Nanobody substitutions against a Micromonosporaceae STAS domain

The target was a STAS domain-containing protein from Micromonosporaceae, possibly one domain of a longer chain.

Target sequence: MTTRELRRVALDGELTIMTAAESKERLLTALPGSGGLRVDLAGVEEIDTAGLQVLLLTRREAESMSLPFELTAPAPGVAAVLALAGLTTAEEQ

Starting nanobody: EVQLVESGGGVVQPGGSLRLSCVASRIIANRWGFAWYRQTPGNQRDWLATIYSSGYKSYADSVKGRFTVSRDNAKNTVYLQMNSLRPEDTALYYCRDRSDEYWGQGTLVTVSS

Here is the predicted structure of the unmutated complex.
Amino acid sequence: MTTRELRRVALDGELTIMTAAESKERLLTALPGSGGLRVDLAGVEEIDTAGLQVLLLTRREAESMSLPFELTAPAPGVAAVLALAGLTTAEEQ
Amino acid sequence: EVQLVESGGGVVQPGGSLRLSCVASRIIANRWGFAWYRQTPGNQRDWLATIYSSGYKSYADSVKGRFTVSRDNAKNTVYLQMNSLRPEDTALYYCRDRSDEYWGQGTLVTVSS
């Protein structure tokens, strides 16, 4: 059948313990009915361990649905943290 | 069609203050809160501040301590209070419904002597 397009979600501000619950809900509710998820990180200035867990959880959920999961446009500091956690960006793949 | 209308821009001297407003034509598109961005010619939009649905607020380092985001739910309006303005704050300022569907038309802020 037809392939659904990736759904883009642009995050901003901080992806941290202070915002993790909302970010998780926002990303997980974007997956059903989509062709996969493209998370734009250009507006994210700060990420901590809770934020990383949100991204890892969302990737696992997308994989369980056989959907692609892409991270795009992280600022250099965020990109370094993602790389240490084993999260790749579309630029590196 | 849902629109966001920014206002309050203008010309101000360095060190001055302005308050920007953003009014949504419909209320229902604010599940994830609102954010402010700005853009200079030839550049991408830069994130400035977010007011989350919980009321939590975060700010870009470049404006922290000078800008304050707030909302008035009764008026369906989001504000950006800008203090201690600098020439580098000159830009077109946009608000965004974080449901990712809507941008305003922008309001121009010029900071010059």
């Amino acid at each position: 059948m037809t392939t659904r397009e990736l759904r883009r979600v642009a995050l901003d501000g901080e992806l941290t313990i202070m915002t993790a619950a909302e970010s998780k809900e926002r990303l997980l509710t974007a997956l059903p009915g989509s062709g996969g998820l493209r998370v734009d990180l250009a507006g994210v200035e700060e990420i901590d361990t809770a934020g990383l867990q949100v991204l890892l959880l969302t990737r696992r959920e997308a994989e369980s649905m056989s959907l692609p999961f892409e991270l795009t446009a992280p600022a250099p500091g965020v990109a370094a943290v993602l790389a240490l956690a084993g999260l790749t960006t579309a630029e590196e793949q | 069609e849902v629109q966001l209308v920014e206002s309050g821009g203008g010309v101000v001297q360095p060190g001055g203050s302005l308050r920007l407003s953003c009014v949504a034509s419909r209320i229902i598109a604010n599940r994830w809160g609102f954010a402010w961005y700005r853009q200079t010619p030839g550049n991408q939009r830069d994130w400035l501040a977010t007011i989350y649905s919980s009321g939590y607020k975060s700010y870009a380092d470049s404006v922290k301590g000078r800008f304050t985001v707030s909302r008035d739910n009764a008026k369906n309006t989001v504000y950006l209070q800008m203090n201690s303005l600098r020439p580098e704050d000159t830009a077109l300022y946009y608000c965004r419904d974080r449901s990712d569907e809507y941008w305003g038309q922008g309001t121009l802020v010029t900071v010059s002597s």

The site spanned a helical face (Glu22, Glu25, Arg26, Thr29), strand residues (Arg8, Ala10, Glu45) and loop residues (Leu11 to Glu14, Met18, Thr19, Gly43). Numbering is sequential along each chain and follows no antibody scheme. All structures and binding changes came from a model's predictions, and none was measured.

Step 1. The first substitutions were p.Trp32Tyr in CDR1 and p.Glu101Asp in CDR3. Trp32 had rested against the target's Glu22, Glu25 and Arg26, while Glu101 had no lasting contact. Predicted affinity increased, and the variant became the running best. Tyr32 still lay against Glu22 and Arg26, and Asp101 formed a salt bridge with target Arg8. The shorter acid may have positioned its charge better, though neither substitution was tested alone.

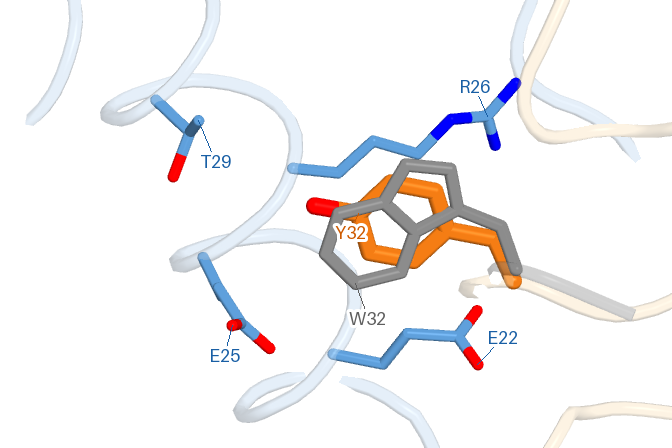
Position 32 in p.Trp32Tyr, near Glu22, Glu25, Arg26 and Thr29, with the old side chain gray, the new one orange and target residues blue. In every panel, a dashed line is a polar contact in that particular model; the text follows the consensus of the predictions, so the two can differ.

Step 2. In the running best, CDR2's Ser58 hydrogen-bonded to target Glu14, and Arg96 in CDR3 bonded to the Ala10 backbone and paired with Asp12. They were changed by p.Ser58Asn and p.Arg96Met. Predicted affinity was far lower, and the model could not place the nanobody reliably. Methionine has neither arginine's charge nor its hydrogen-bond donors, a plausible cost beside Asp12.

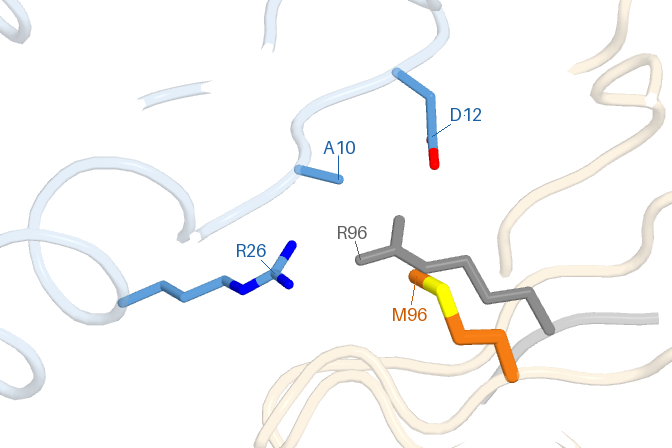
p.Arg96Met with target Ala10, Asp12 and Arg26.

Step 3. Two hydroxyls were removed by p.Tyr32Phe and p.Tyr56Phe. Tyr32 had touched the target's Glu22 and Arg26; Tyr56, in CDR2, had lain against Glu14, Met18 and Thr19 and hydrogen-bonded to Glu14. The predicted effect was negative. Both rings kept their neighbours, Phe32 also reached Glu25, and binder Tyr52 gained contact with Glu22, but the bond from position 56 disappeared. The extra packing apparently could not replace that polar contact.

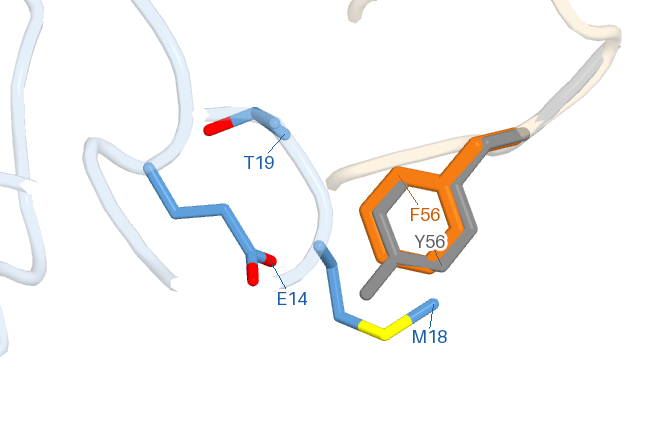
p.Tyr56Phe with target Glu14, Met18 and Thr19.

Step 4. Within CDR2, p.Ser53Gly was paired with p.Lys57Thr. Ser53 had bonded to target Glu22 through both backbone and side chain, and Lys57 had no persistent partner. The pair was predicted to be neutral and was not kept. Gly53 retained the backbone bond, Thr57 stayed out of contact, and binder Tyr52 again met Glu22. This suggested that the serine hydroxyl was dispensable.

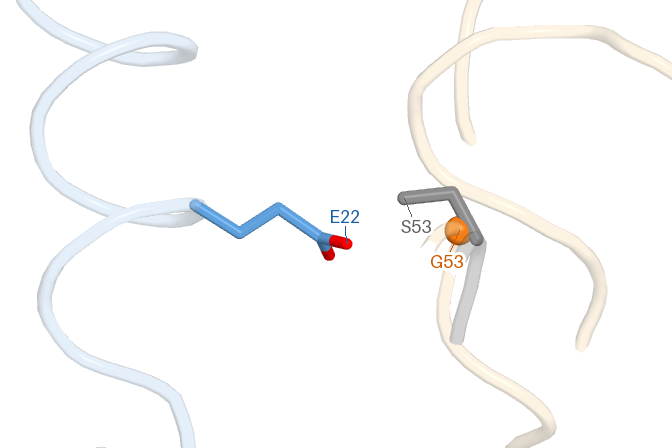
p.Ser53Gly beside target Glu22.

Step 5. This step combined p.Tyr32Phe, p.Tyr52Pro, p.Ser53Ala and p.Arg96Thr. On the target, Tyr32 had touched Glu22 and Arg26, Tyr52 the Glu14 backbone and Thr19, Ser53 Glu22, and Arg96 Ala10 and Asp12. By the model, the variant was much less likely to bind, and its placement was uncertain. Proline may have distorted CDR2 as well as removing a ring, while threonine could not supply Arg96's salt bridge.

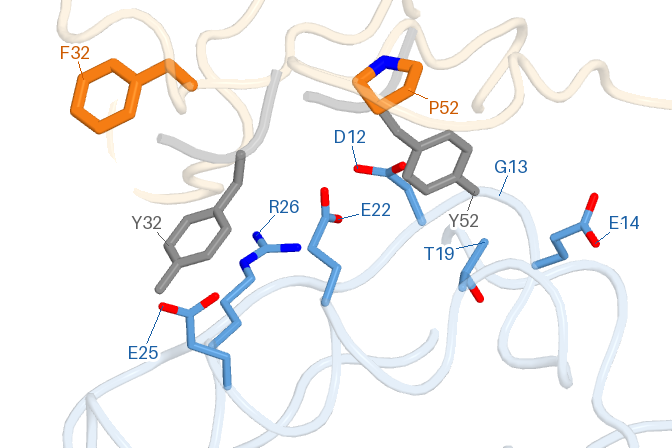
p.Tyr32Phe and p.Tyr52Pro laid onto the earlier pose, with target Asp12 to Glu14, Thr19, Glu22, Glu25 and Arg26.

Step 6. Two small CDR2 residues were exchanged in p.Thr50Asn and p.Ser58Asn. Thr50 had hydrogen-bonded to target Asp12, and Ser58 to Glu14. Predicted affinity decreased sharply, with no dependable binding geometry. Asparagine can also donate hydrogen bonds, but its longer amide may have fitted poorly against this loop. Since p.Ser58Asn also featured in step 2, it could have contributed to both losses.

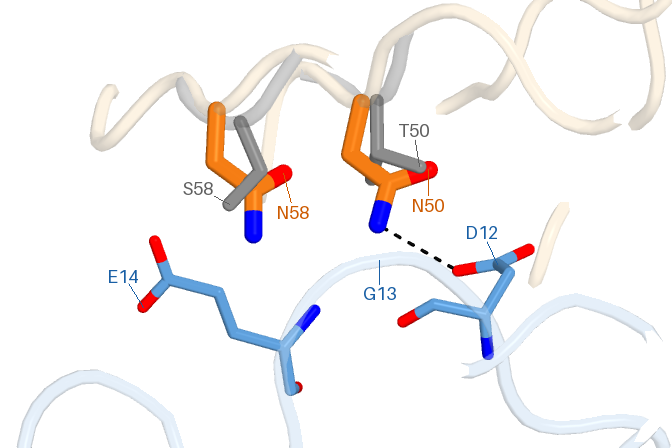
p.Ser58Asn and p.Thr50Asn with target Asp12, Gly13 and Glu14.

Step 7. The starting tryptophan returned through p.Tyr32Trp, alongside p.Arg96Ala. Tyr32 had covered target Glu22 and Arg26, and Arg96 had engaged Ala10 and Asp12. The predicted effect was strongly negative, and no trustworthy complex emerged. Because Trp32 had been compatible with the starting interface, the loss of the arginine was the likelier cause.

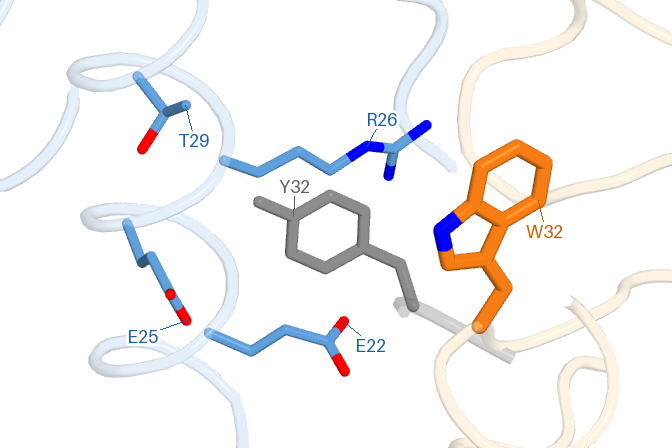
p.Tyr32Trp superimposed on the earlier pose, near target Glu22, Glu25, Arg26 and Thr29.

Step 8. Aliphatic side chains replaced two rings in p.Tyr32Val and p.Tyr56Leu. Tyr32 had contacted target Glu22 and Arg26, and Tyr56 had contacted Glu14, Met18 and Thr19. These changes were predicted to be highly deleterious, leaving the nanobody's position unresolved. Phenylalanines at the same positions had cost less in step 3, so broad, flat rings probably mattered beyond hydrophobicity alone.

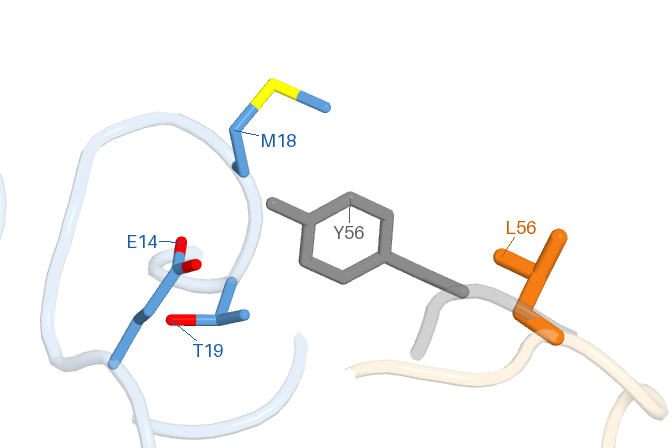
p.Tyr56Leu with target Glu14, Met18 and Thr19.

Step 9. All three CDRs changed, through p.Tyr32Asn, p.Tyr52Arg, p.Tyr56Leu and p.Arg98Gly. The tyrosines had collectively covered target Glu14, Met18, Thr19, Glu22 and Arg26. Arg98 had formed salt bridges with Asp12 and Glu22 and a backbone hydrogen bond to Arg26. Predicted affinity was much lower, and the model settled on no convincing arrangement. A new arginine facing acidic residues apparently could not offset the loss of three rings and two salt bridges.

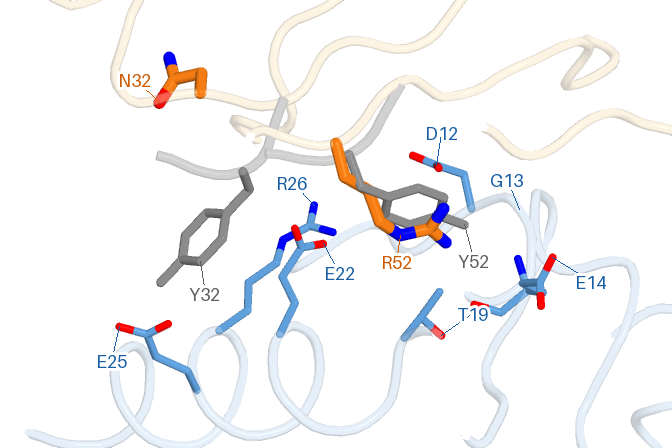
p.Tyr52Arg and p.Tyr32Asn laid onto the earlier pose, with target Asp12 to Glu14, Thr19, Glu22, Glu25 and Arg26.

Step 10. Next came p.Thr50Ser, p.Tyr56Leu, p.Ser58Asp and p.Arg98Asn. Thr50 had bonded to target Asp12, Tyr56 and Ser58 to Glu14, and Arg98 to both Asp12 and Glu22. The model judged this variant far less likely to bind and gave it no reliable orientation. Removing a positive charge while adding a negative one near Glu14 probably suited the acidic patch badly, although Leu56 was also a suspect.

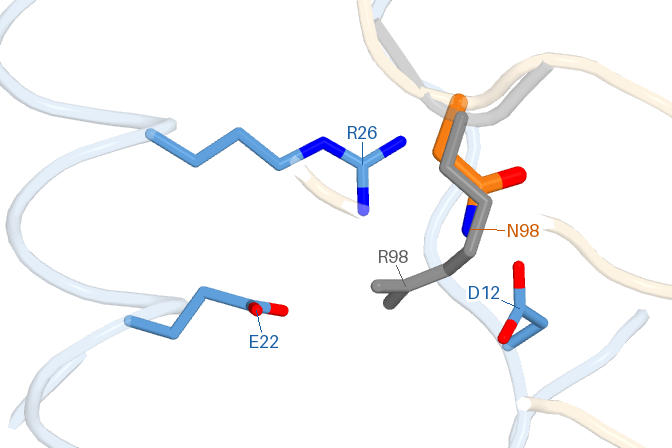
p.Arg98Asn overlaid on the earlier pose, with target Asp12, Glu22 and Arg26.

Step 11. The substitutions were p.Tyr56His, p.Ser58Tyr, p.Arg96Lys and p.Arg98Lys. Tyr56 and Ser58 had shared target Glu14, while the arginines had shared Asp12 and reached Ala10 and Glu22, respectively. Predicted affinity decreased steeply, and the docking was ambiguous. Lysine keeps the charge but lacks the flat guanidinium that can bond to several partners at once. The smaller ring at 56 or added bulk at 58 could equally have been responsible.

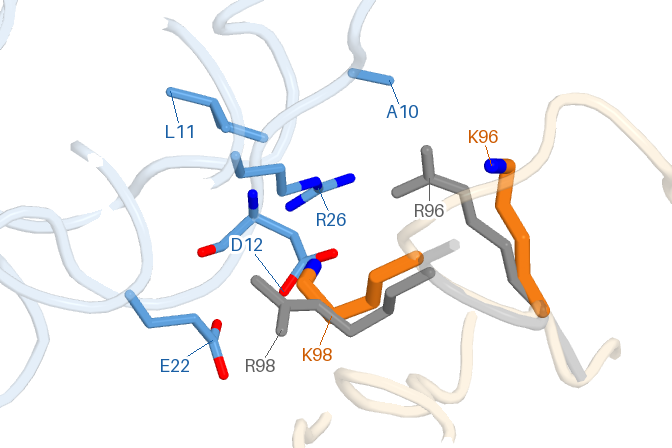
p.Arg98Lys and p.Arg96Lys placed on the earlier pose, with target Ala10, Leu11, Asp12, Glu22 and Arg26.

Step 12. This variant carried p.Arg31Tyr, p.Tyr32Arg, p.Ser53Phe and p.Tyr56Trp. Arg31 in CDR1 had paired with target Glu25, Tyr32 and Ser53 had both met Glu22, and Tyr56 had spanned Glu14, Met18 and Thr19. The set was predicted to be severely deleterious, with no well-defined complex. Possible reasons included the lost salt bridge, repulsion between Arg32 and target Arg26, and crowding by the larger CDR2 residues.

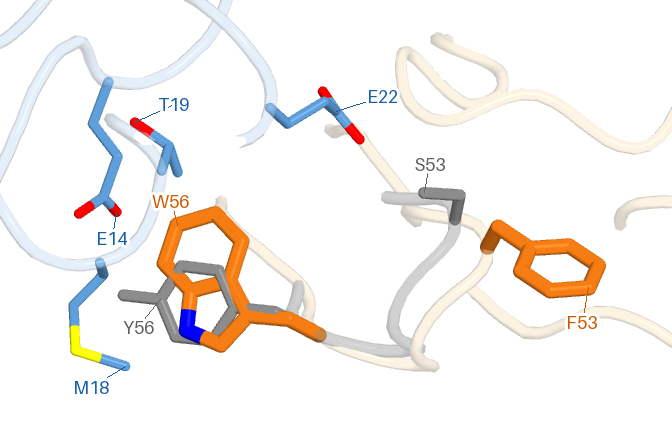
p.Tyr56Trp and p.Ser53Phe laid onto the earlier pose, with target Glu14, Met18, Thr19 and Glu22.

Step 13. Two CDR3 charges were neutralized by p.Arg98Ala and p.Asp101Gln. Arg98 had bridged the target's Asp12 and Glu22, and Asp101 had paired with its Arg8. Predicted affinity was far lower, and the model was unsure where the nanobody belonged. Neither replacement could form a salt bridge, so the loop had probably lost much of its electrostatic hold.

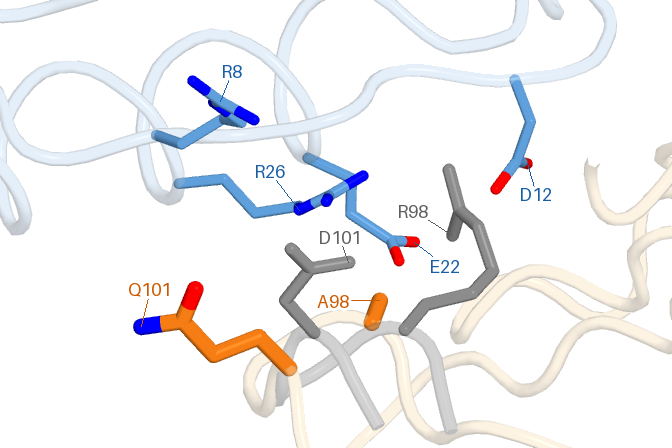
p.Arg98Ala and p.Asp101Gln with target Arg8, Asp12, Glu22 and Arg26.

Step 14. Here p.Phe34Tyr in CDR1, p.Ser53Gly and p.Ser54Asn in CDR2, and p.Ser99Glu in CDR3 were combined. Of the old residues, only Ser53 had consistently touched the target, at Glu22. The predicted effect was positive, and all four were carried into a new running best. Gly53 kept the backbone bond, the other three made no stable contact, and binder Tyr32 now also reached target Glu25. These contacts did not clearly explain the gain; a shift in loop shape was one possibility.

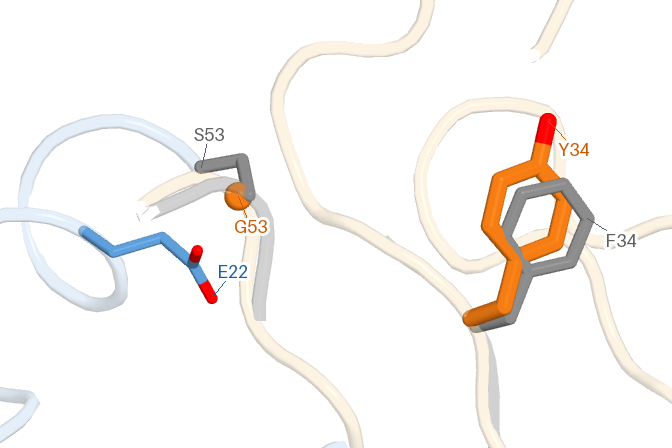
p.Ser53Gly and p.Phe34Tyr, with target Glu22.

Step 15. The new running best received p.Lys57Thr and p.Asp100Tyr. Lys57 had only grazed target Glu14, and Asp100 in CDR3 had no regular partner. Predicted affinity was essentially unchanged, and the substitutions were not retained. Neither new residue engaged the target, consistent with both positions being peripheral.

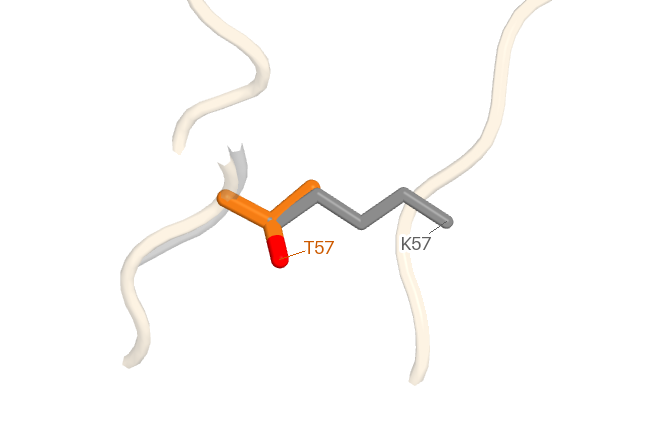
p.Lys57Thr, with no target residue close enough to draw.

Step 16. This step introduced p.Arg31Ser, p.Tyr32Val, p.Tyr56Pro and p.Ser58Glu. Arg31 had paired with target Glu25, Tyr32 had rested on Glu22, Glu25 and Arg26, and Tyr56 and Ser58 had both bonded to Glu14. The variant was much less likely to bind, by the model, which found no credible placement. Losing two rings and a salt bridge while setting an acid near Glu14 probably weakened both CDR1 and CDR2.

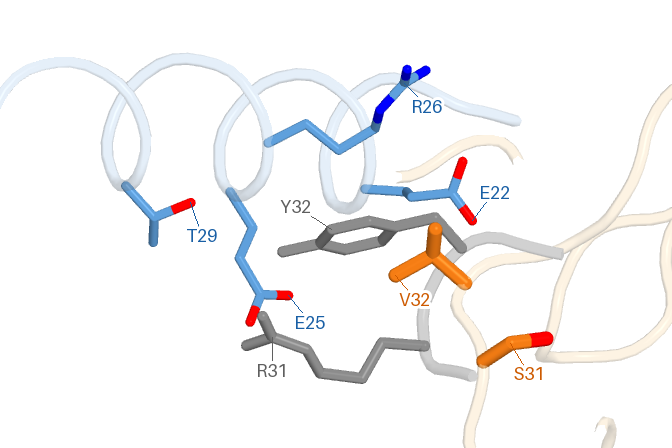
p.Tyr32Val and p.Arg31Ser overlaid on the earlier pose, with target Glu22, Glu25, Arg26 and Thr29.

The overall best was the step 14 design, carrying p.Trp32Tyr, p.Phe34Tyr, p.Ser53Gly, p.Ser54Asn, p.Ser99Glu and p.Glu101Asp. Its predicted affinity was far higher than the starting nanobody's, and its modelled interface was moderately confident.

Final sequence: EVQLVESGGGVVQPGGSLRLSCVASRIIANRYGYAWYRQTPGNQRDWLATIYGNGYKSYADSVKGRFTVSRDNAKNTVYLQMNSLRPEDTALYYCRDREDDYWGQGTLVTVSS

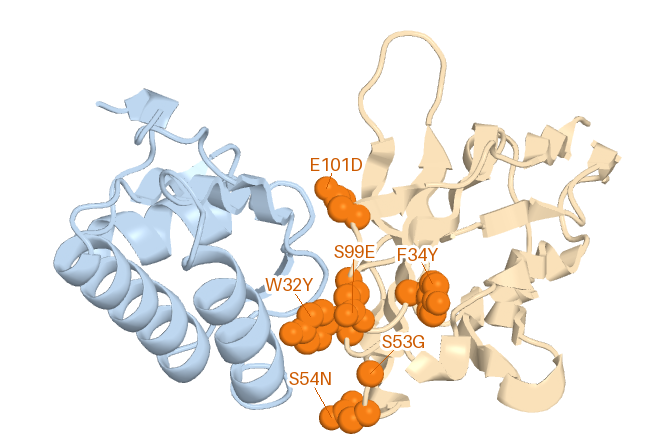
The whole final complex, with the target pale blue, the nanobody pale orange and side chains that differ from the start as orange spheres.

The predictions favored a binder that matched this largely acidic site charge for charge: Arg96 and Arg98 against target Asp12, Arg98 also against Glu22, Arg31 against Glu25, and Asp101 against Arg8. They favored tyrosines at 32, on the helix, and at 52 and 56, along the Glu14 and Thr19 surface. Small hydroxyl residues suited 50 and 58, bonding to Asp12 and Glu14, while glycine sufficed at 53. Framework Trp47 and Asp61 also met the target, around Glu45, but were never varied.

Because substitutions always came in groups, these preferences were inferences. Positions 57 and 100 appeared tolerant. The changes to avoid, by the model, were replacing either CDR3 arginine, even with lysine, stripping the interface tyrosines of their rings or Tyr56 of its hydroxyl, and putting larger or acidic side chains at 58.